Editing a Minibinder Against an mRNA Interferase, Trial by Trial

The target is an mRNA interferase from Eubacteriales, and the binder is a minibinder, a small helical protein.

Target sequence: MSMIPVNRKFLRGDIYYANLEPHLGSEQGGIRPVVVVQNNTANCYSPNLIVAPVTSNTAKKPDHQAHVLVDSNRAFLQPSMILAESVQTISKGRLIRPMGRLSIPELIRLNYALLYQLDLNEWVWRKEAYERYLRYHC

Starting binder sequence: MVFEVNRLDQVLLAGDPEGVPRAAARLRELFREARARGDPEDADLAARVLGDALDFYLPKSPEYAELKEEVAEVLRQ

The two are predicted to dock like this:
């Protein structure tokens, strides 16, 4: 039974308990927390969310750059790890209940893990260079 | 309202020393306006982002103690 208000306005960084079943292969499945990573415009208008799943198995590849350790957030009963490599699109209908939000430092660390996993670090650096190029060649 | 809260959230994530206080002040206005007009979802929306600022940027300010309690009350709903 969903405990999500009908007119819930979703924000990037929100944490929800969600049912990720059915899943295929190595996809993250089960009933687990997820963190909303989708931009807030899409959060408002889309029936779907892009989320990163959370695991309590903090010993699995703890040094992986796409893993974000969260050991002091009140939303979680125990130290947990966000899996930025496992981002997925889910229906809002998969959400069971709100769990809270990432703190600002935690969300910043997740942003860096996503930039790494999606190979966007170099793009962020090159964006300024590209904008300078446009100014000089237009 | 969701559009403005999103913009203020981005200012908070950027962490600029001049922008953070202005974003927090604007979020306080939006929060109290939403409560005054009886809009619980808008109040909750503002409370979630304002709470982040109060927790991370303004953690030990006695002048915000009442506001922190108001925000916590809304988030418990």
């Amino acid at each position: 039974m969903s405990m999500i208000p009908v007119n819930r306005k979703f924000l990037r960084g929100d944490i929800y308990y969600a049912n990720l079943e059915p899943h295929l292969g190595s996809e993250q499945g089960g009933i687990r927390p997820v963190v909303v990573v989708q931009n807030n415009t899409a959060n408002c208008y889309s029936p779907n969310l892009i989320v990163a799943p959370v695991t309590s198995n903090t010993a699995k590849k703890p040094d992986h750059q796409a893993h974000v350790l969260v050991d002091s957030n009140r939303a979680f009963l125990q130290p947990s790890m966000i899996l930025a490599e496992s981002v997925q699109t889910i229906s809002k209908g998969r959400l069971i209940r709100p769990m809270g939000r990432l703190s600002i430092p935690e969300l910043i660390r997740l942003n860096y893990a996503l930039l790494y996993q999606l190979d966007l670090n170099e793009w962020v650096w090159r964006k300024e260079a590209y904008e300078r190029y446009l100014r000089y060649h237009c | 309202m969701v559009f403005e809260v999103n913009r203020l959230d981005q200012v908070l994530l950027a962490g600029d020393p001049e922008g953070v206080p202005r974003a927090a002040a604007r979020l306080r206005e939006l929060f109290r306006e939403a409560r005054a007009r009886g809009d619980p979802e808008d109040a909750d929306l503002a409370a979630r982002v304002l709470g982040d600022a109060l927790d991370f940027y303004l953690p030990k300010s006695p002048e915000y103690a009442e506001l922190k309690e108001e925000v916590a009350e809304v988030l418990r709903q």

Every structure and outcome here is computed, not measured: each effect on binding is a call made from how a structure prediction model scored the interface.

Trial 1. The first edit, p.Asp52Glu, was made to the starting design. Asp52 sits on the binder's third helix, where it formed a salt bridge with the target's Arg101 and lay against Ile104. The edit kept the negative charge and lengthened the side chain. It was computed to be neutral, so the starting design remained the best design so far. Glu52 only grazed Arg101, Leu102, Ser103 and Ile104, while the binder's Asp55 picked up a salt bridge with the target's Arg74. That new bridge may have offset the weakened contact at position 52.

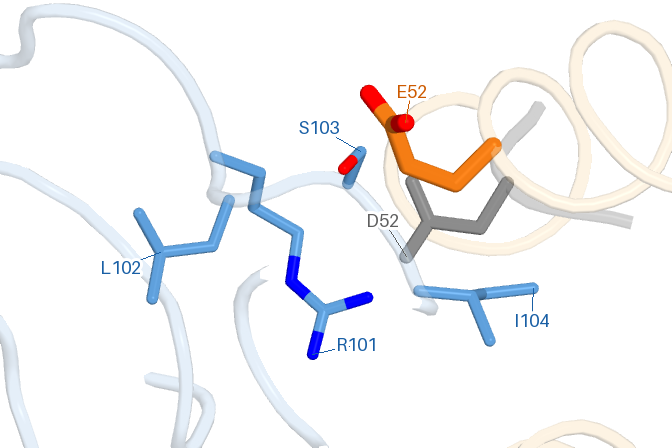
Close-up of p.Asp52Glu, with the old side chain in gray, the new one in orange and the target's Arg101, Leu102, Ser103 and Ile104 in blue. In every panel, a dashed line is a polar contact in that particular model; only those that persist from model to model count as bonds in the text.

Trial 2. The next edit, again on the starting design, was p.Asp42Gly. Asp42, also on the third helix, formed a salt bridge with Lys9 in a target loop. Glycine has no side chain to offer in its place. The edit was computed to be unfavorable, and the best design so far did not change. Gly42 made no lasting contact with the target. The likely reason is the loss of a negative charge facing the positively charged lysine.

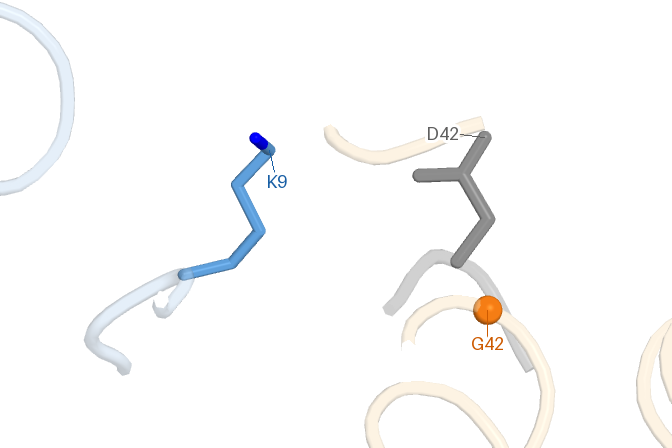
Close-up of p.Asp42Gly beside the target's Lys9.

Trial 3. Still working from the starting design, this trial made the edit p.Glu41Leu. Glu41 neighbors Asp42 on the third helix, but it had no charged partner; it simply rested against the target's Pro5 and Asn7. Leucine swapped its charge for a greasy side chain of moderate size. This edit was computed to be favorable and became the best design so far. Leu41 stayed against Asn7 but no longer packed against Pro5, so the contacts alone do not explain the gain. One possibility is that an unpaired charge was costly to hold at the interface, and leucine removed that cost.

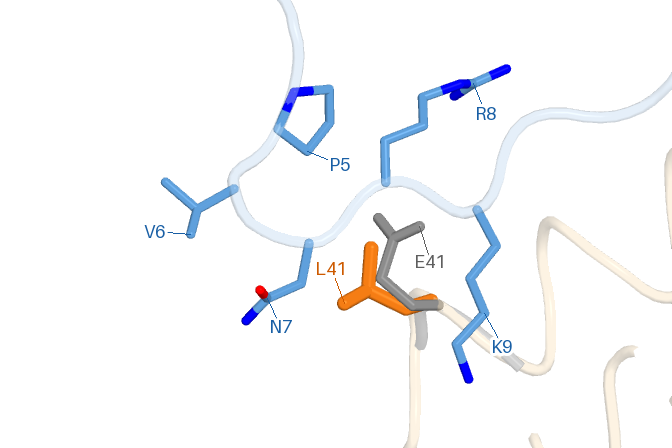
Close-up of p.Glu41Leu among the target's Pro5, Val6, Asn7, Arg8 and Lys9.

Trial 4. With Leu41 in place, the edit p.Asp52Asn returned to position 52. Asp52 still bridged to the target's Arg101 and touched Ile104. Asparagine is nearly the same size as aspartate but carries no charge. The edit was computed to be favorable, and the design carrying p.Glu41Leu+p.Asp52Asn became the best so far. Asn52 gave up the salt bridge, hydrogen-bonded to the backbone of the target's Leu102 and kept its contact with Ile104. Elsewhere, the binder's Leu13 now reached Ile104 too. The new hydrogen bond probably more than made up for the lost charge pairing, especially as the binder's Asp9 also bridged to Arg101.

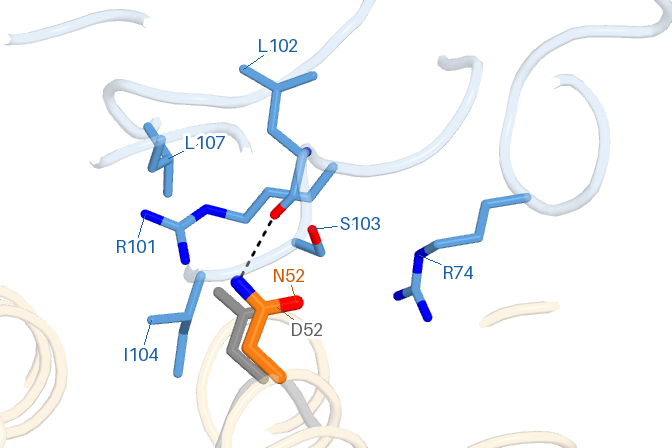
Close-up of p.Asp52Asn near the target's Arg74, Arg101, Leu102, Ser103, Ile104 and Leu107.

Trial 5. The edit p.Arg48Phe was made to that new best design. Arg48, in the middle of the third helix, was busy: it formed a salt bridge with the target's Asp14, hydrogen-bonded to the backbone of Lys9 and packed against Leu11, despite sitting close to the like-charged Arg8. Phenylalanine offered bulk and an aromatic ring, but no charge. The edit was computed to be strongly unfavorable and was not kept. The model could no longer place the binder with confidence, so there were no new contacts to interpret. Losing the positive charge opposite Asp14 is the likeliest cause.

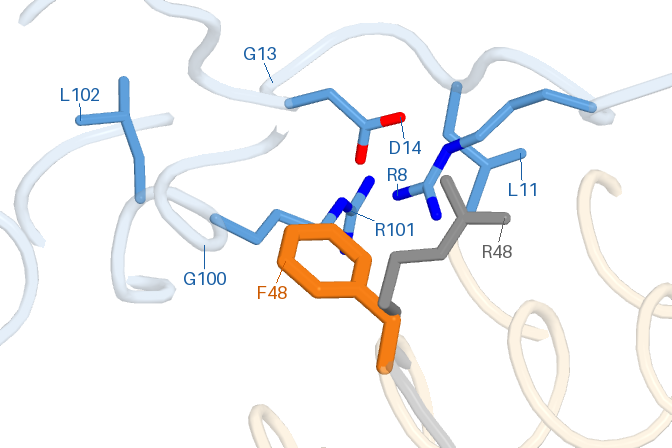
Close-up of p.Arg48Phe, laid onto the earlier design's pose, with the target's Arg8, Leu11, Gly13, Asp14, Gly100, Arg101 and Leu102.

Trial 6. The same arginine was replaced in p.Arg48Tyr, again starting from the best design so far. The interactions at stake were those with the target's Asp14, Lys9 and Leu11. Tyrosine resembles phenylalanine but adds a polar hydroxyl group. Even so, the edit was computed to be strongly unfavorable, and the best design stood. Once more the predicted complex lacked a reliable arrangement. The hydroxyl apparently could not stand in for a full positive charge.

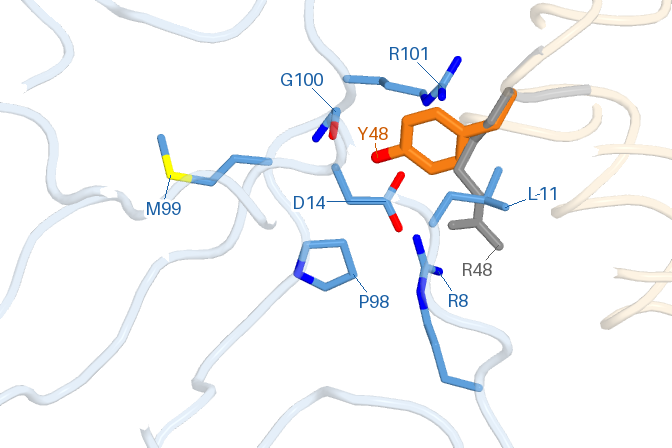
Close-up of p.Arg48Tyr, laid onto the earlier design's pose, with the target's Arg8, Leu11, Asp14, Pro98, Met99, Gly100 and Arg101.

Trial 7. The edit p.Asp42Tyr went back to the residue that bridged to the target's Lys9, this time in the best design so far. It exchanged a small acid for a large, uncharged aromatic. The result was computed to be strongly unfavorable, and the edit was dropped. No trustworthy placement of Tyr42 emerged. As with glycine at this position, the negative charge facing Lys9 was gone, which probably accounts for at least part of the loss.

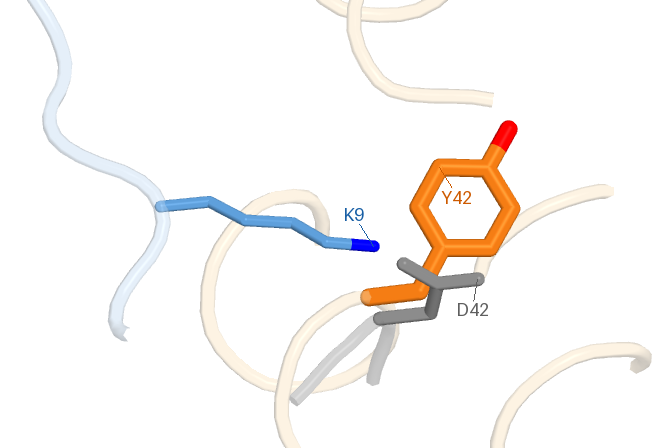
Close-up of p.Asp42Tyr, laid onto the earlier design's pose, beside the target's Lys9.

Trial 8. The edit p.Phe56Leu, on the best design so far, tested a greasy contact. Phe56 lies toward the end of the third helix and packed against the target's Ile104 and Pro105. Leucine is smaller and not aromatic, but still hydrophobic. The edit was computed to be neutral, leaving Phe56 in the best design. Leu56 touched the same two target residues, while the binder's Leu13 moved from Ile104 and Leu107 to Ile108. This patch seems to accept a hydrophobic side chain without needing an aromatic ring.

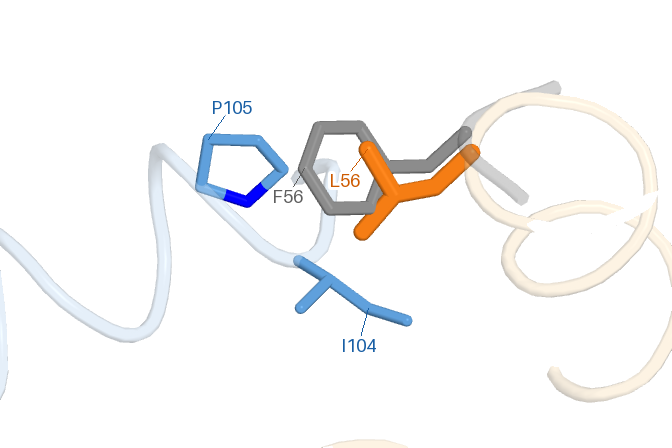
Close-up of p.Phe56Leu against the target's Ile104 and Pro105.

Trial 9. Position 56 was edited again, as p.Phe56Ile, in the same best design. The phenylalanine's contacts with the target's Ile104 and Pro105 were again in play, now with a branched hydrophobic side chain. This, too, was computed to be neutral, and Phe56 stayed. Ile56 held on to Pro105 but not Ile104, and Leu13 made the same move to Ile108 as before. The retained hydrophobic character is a plausible reason that so little changed.

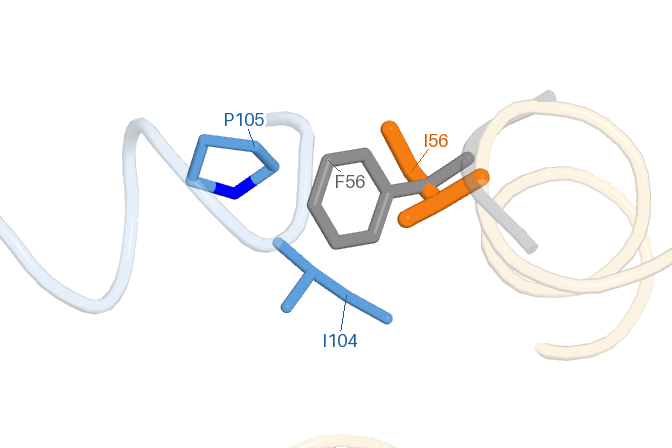
Close-up of p.Phe56Ile against the target's Ile104 and Pro105.

Trial 10. The edit p.Arg48Trp put the largest aromatic side chain where Arg48 had met the target's Asp14, Lys9 and Leu11. It was made to the best design so far. The change was computed to be strongly unfavorable and was not carried forward. Here again, the model gave no dependable position for the binder. Extra surface for packing evidently did not compensate for the missing positive charge.

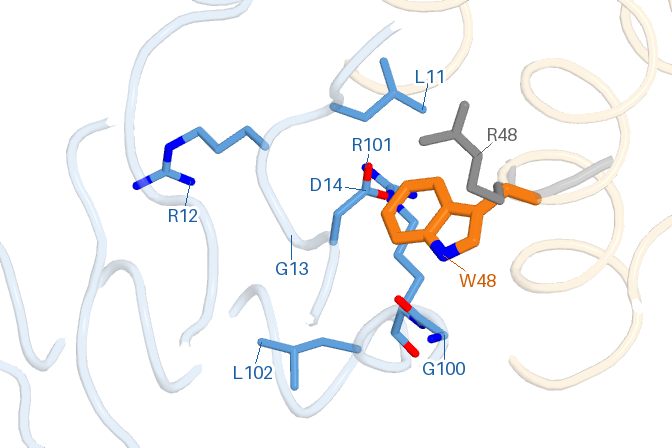
Close-up of p.Arg48Trp, laid onto the earlier design's pose, with the target's Leu11, Arg12, Gly13, Asp14, Gly100, Arg101 and Leu102.

Trial 11. Next to Arg48 on the third helix is Val49, which was shortened by p.Val49Ala in the best design so far. Val49 made only light contact with the target's Leu11 and Arg101. The edit was computed to be neutral, and the valine was retained. Ala49 still brushed Arg101, although Leu13 lost its packing against Ile104 and Arg48 lost its packing against Leu11. Since Val49 contributed little contact to begin with, trimming it probably had little to take away.

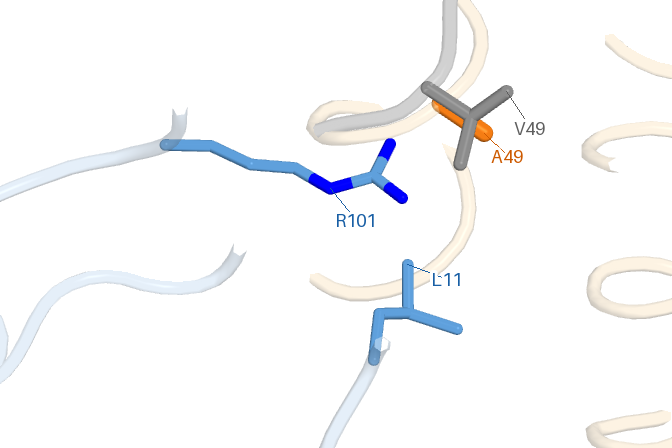
Close-up of p.Val49Ala near the target's Leu11 and Arg101.

Trial 12. The edit p.Tyr57Ser was made to the best design so far. Tyr57, beside Phe56 on the third helix, packed against the target's Ile104. Serine is small and polar. The edit was computed to be unfavorable, so Tyr57 remained. Ser57 made only slight contact with Ile104. Nearby, the binder's Phe56 gained Ser103, and Leu13 exchanged Ile104 and Leu107 for Ile108. The likely reason is that a small polar side chain could not replace the tyrosine's broad contact with a hydrophobic residue.

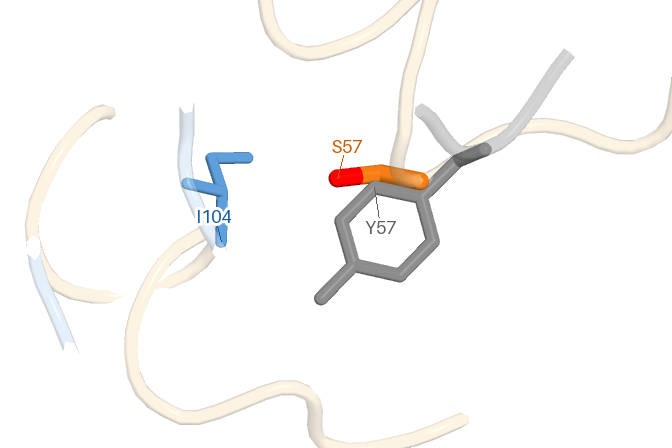
Close-up of p.Tyr57Ser beside the target's Ile104.

Trial 13. In p.Asp42Gln, the acid that bridged to the target's Lys9 became a longer side chain that is polar but uncharged. The parent was again the best design so far. The edit was computed to be strongly unfavorable and was set aside. The predicted complex was too uncertain to show what Gln42 might touch. Polarity alone seemingly could not replace the negative charge, though the contacts do not show why glycine was less damaging here.

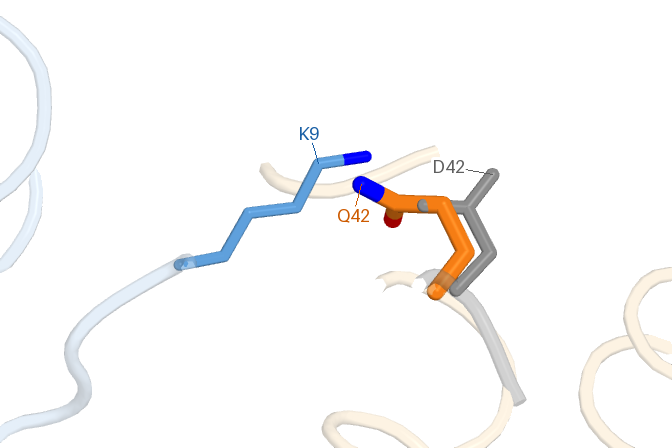
Close-up of p.Asp42Gln, laid onto the earlier design's pose, beside the target's Lys9.

Trial 14. Attention moved to the first helix with p.Asp9Ser, made to the best design so far. Asp9 formed a salt bridge with the target's Arg101, and after the earlier change at position 52 it was the binder's remaining charged partner for that arginine. Serine is small, polar and uncharged. The edit was computed to be strongly unfavorable, and Asp9 was kept. The model lost confidence in how the two proteins fit together. Leaving Arg101 without a negatively charged partner is the probable cause.

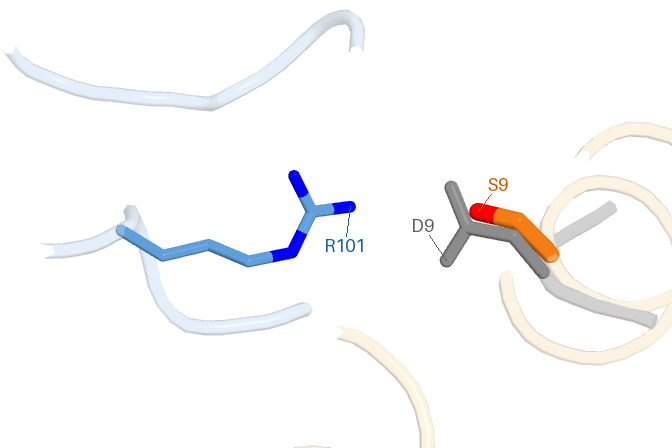
Close-up of p.Asp9Ser beside the target's Arg101.

Trial 15. The edit p.Phe3Val, on the best design so far, shortened a residue near the start of the first helix. Phe3 packed against the target's Thr41. Valine is still hydrophobic, but smaller and not aromatic. The edit was computed to be neutral, and Phe3 stayed in place. Val3 had no stable contact with the target, which suggests that the contact with Thr41 contributed little.

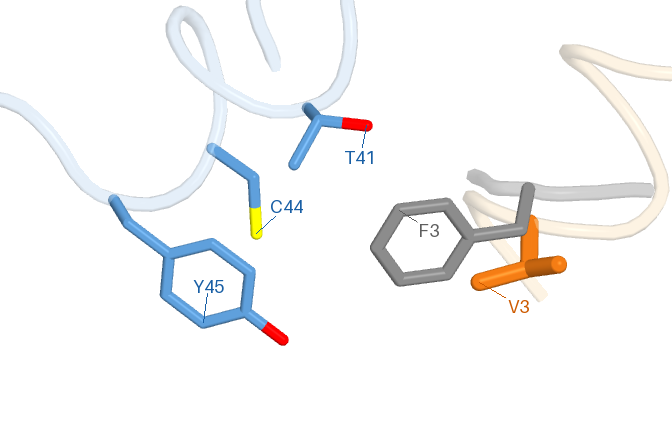
Close-up of p.Phe3Val near the target's Thr41, Cys44 and Tyr45.

Trial 16. The edit p.Arg48Gln replaced the arginine with a polar side chain that can form hydrogen bonds but has no charge. The best design so far was again the parent, with Arg48 engaging the target's Asp14, Lys9 and Leu11. The edit was computed to be strongly unfavorable and was rejected. No convincing arrangement of the complex was found. This outcome fits the idea that Asp14 calls for a positive charge, not merely a polar group.

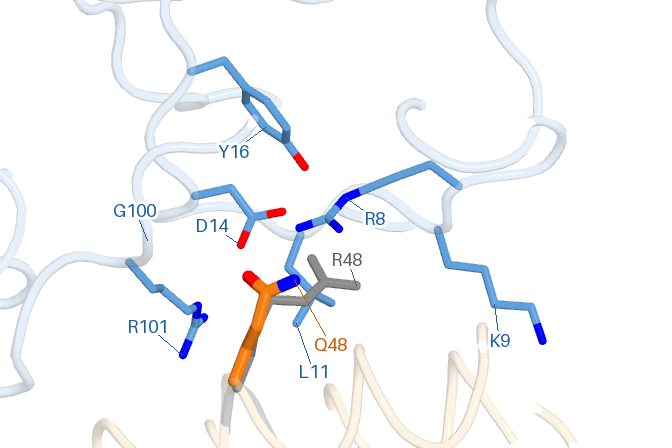
Close-up of p.Arg48Gln, laid onto the earlier design's pose, with the target's Arg8, Lys9, Leu11, Asp14, Tyr16, Gly100 and Arg101.

Trial 17. With p.Arg48Val, the same position of the best design so far received a small hydrophobic side chain. That put the salt bridge to the target's Asp14 and the hydrogen bond to the Lys9 backbone at risk. The edit was computed to be strongly unfavorable, and Arg48 remained. The binder's placement was again unreliable. A short, uncharged side chain could supply neither of those polar interactions, which probably explains the loss.

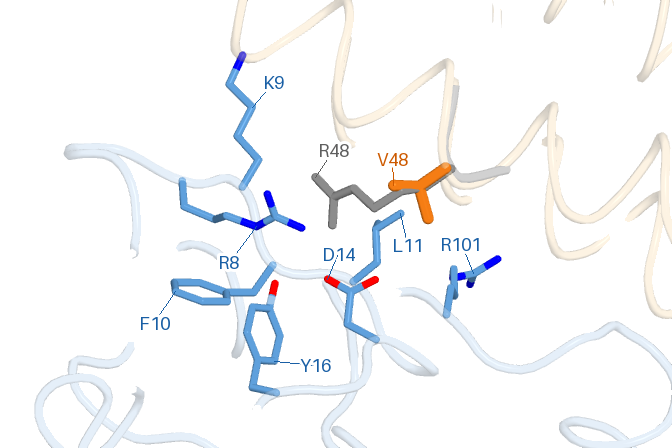
Close-up of p.Arg48Val, laid onto the earlier design's pose, with the target's Arg8, Lys9, Phe10, Leu11, Asp14, Tyr16 and Arg101.

Trial 18. The edit p.Asp9Glu returned to the first helix of the best design so far. It kept the negative charge that paired with the target's Arg101 but placed it on a longer side chain. The edit was computed to be favorable and was carried forward. Glu9 formed the same salt bridge with Arg101. Keeping the charge fits with the bridge surviving, but the contacts do not show why the longer acid scored better.

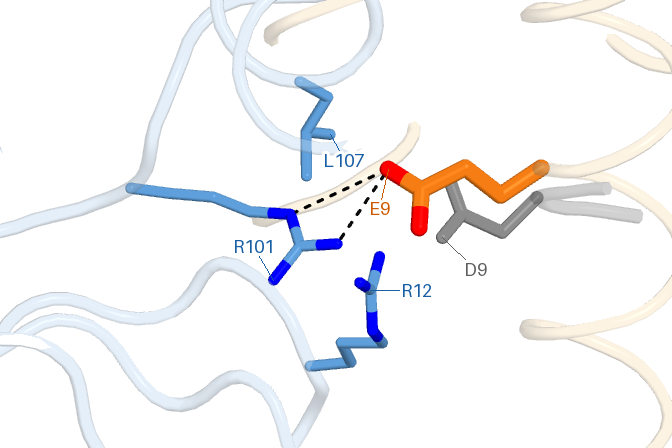
Close-up of p.Asp9Glu near the target's Arg12, Arg101 and Leu107.

The best design overall therefore carried p.Glu41Leu+p.Asp52Asn+p.Asp9Glu. Together, these edits were computed to be strongly favorable relative to the starting design, and the model was confident in the resulting interface.

Best design sequence: MVFEVNRLEQVLLAGDPEGVPRAAARLRELFREARARGDPLDADLAARVLGNALDFYLPKSPEYAELKEEVAEVLRQ

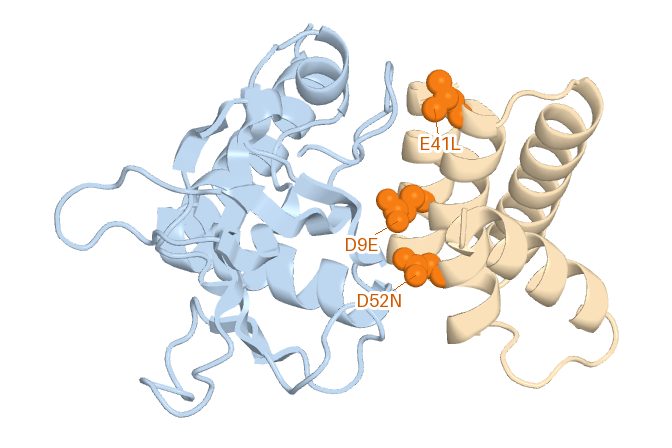
The whole final complex, with the target in pale blue, the binder in pale orange and the side chains that differ from the starting design as orange spheres.

What this target wanted from a binder, according to the predictions, was above all well-matched charge. Position 48 favored arginine, which paired with the target's Asp14 and also reached the Lys9 backbone; every uncharged replacement tried there, whether aromatic, polar or small and greasy, was computed to be strongly unfavorable. Position 42 favored aspartate opposite Lys9, and position 9 favored an acid opposite Arg101, with glutamate preferred over aspartate. The binder's Asp44 and Asp55 also bridged to the target's Arg8 and Arg74 in the final model, but neither was edited, so their importance remains untested.

Charge was not useful everywhere. At position 52, neutral asparagine, hydrogen-bonded to the Leu102 backbone, was preferred over aspartate, while glutamate was no improvement on aspartate. At position 41, leucine was preferred over an unpaired glutamate.

Around the target's Ile104 and Pro105, the predictions favored hydrophobic side chains. Position 56 tolerated phenylalanine, leucine or isoleucine, whereas position 57 favored tyrosine over serine. Positions 3 and 49 were more forgiving, at least toward the smaller hydrophobic residues tried. The advice these predictions favor is to preserve the charge pairs with Asp14, Lys9 and Arg101, keep greasy contacts over Ile104, and avoid both uncharged substitutes at the pairing positions and small polar residues at position 57.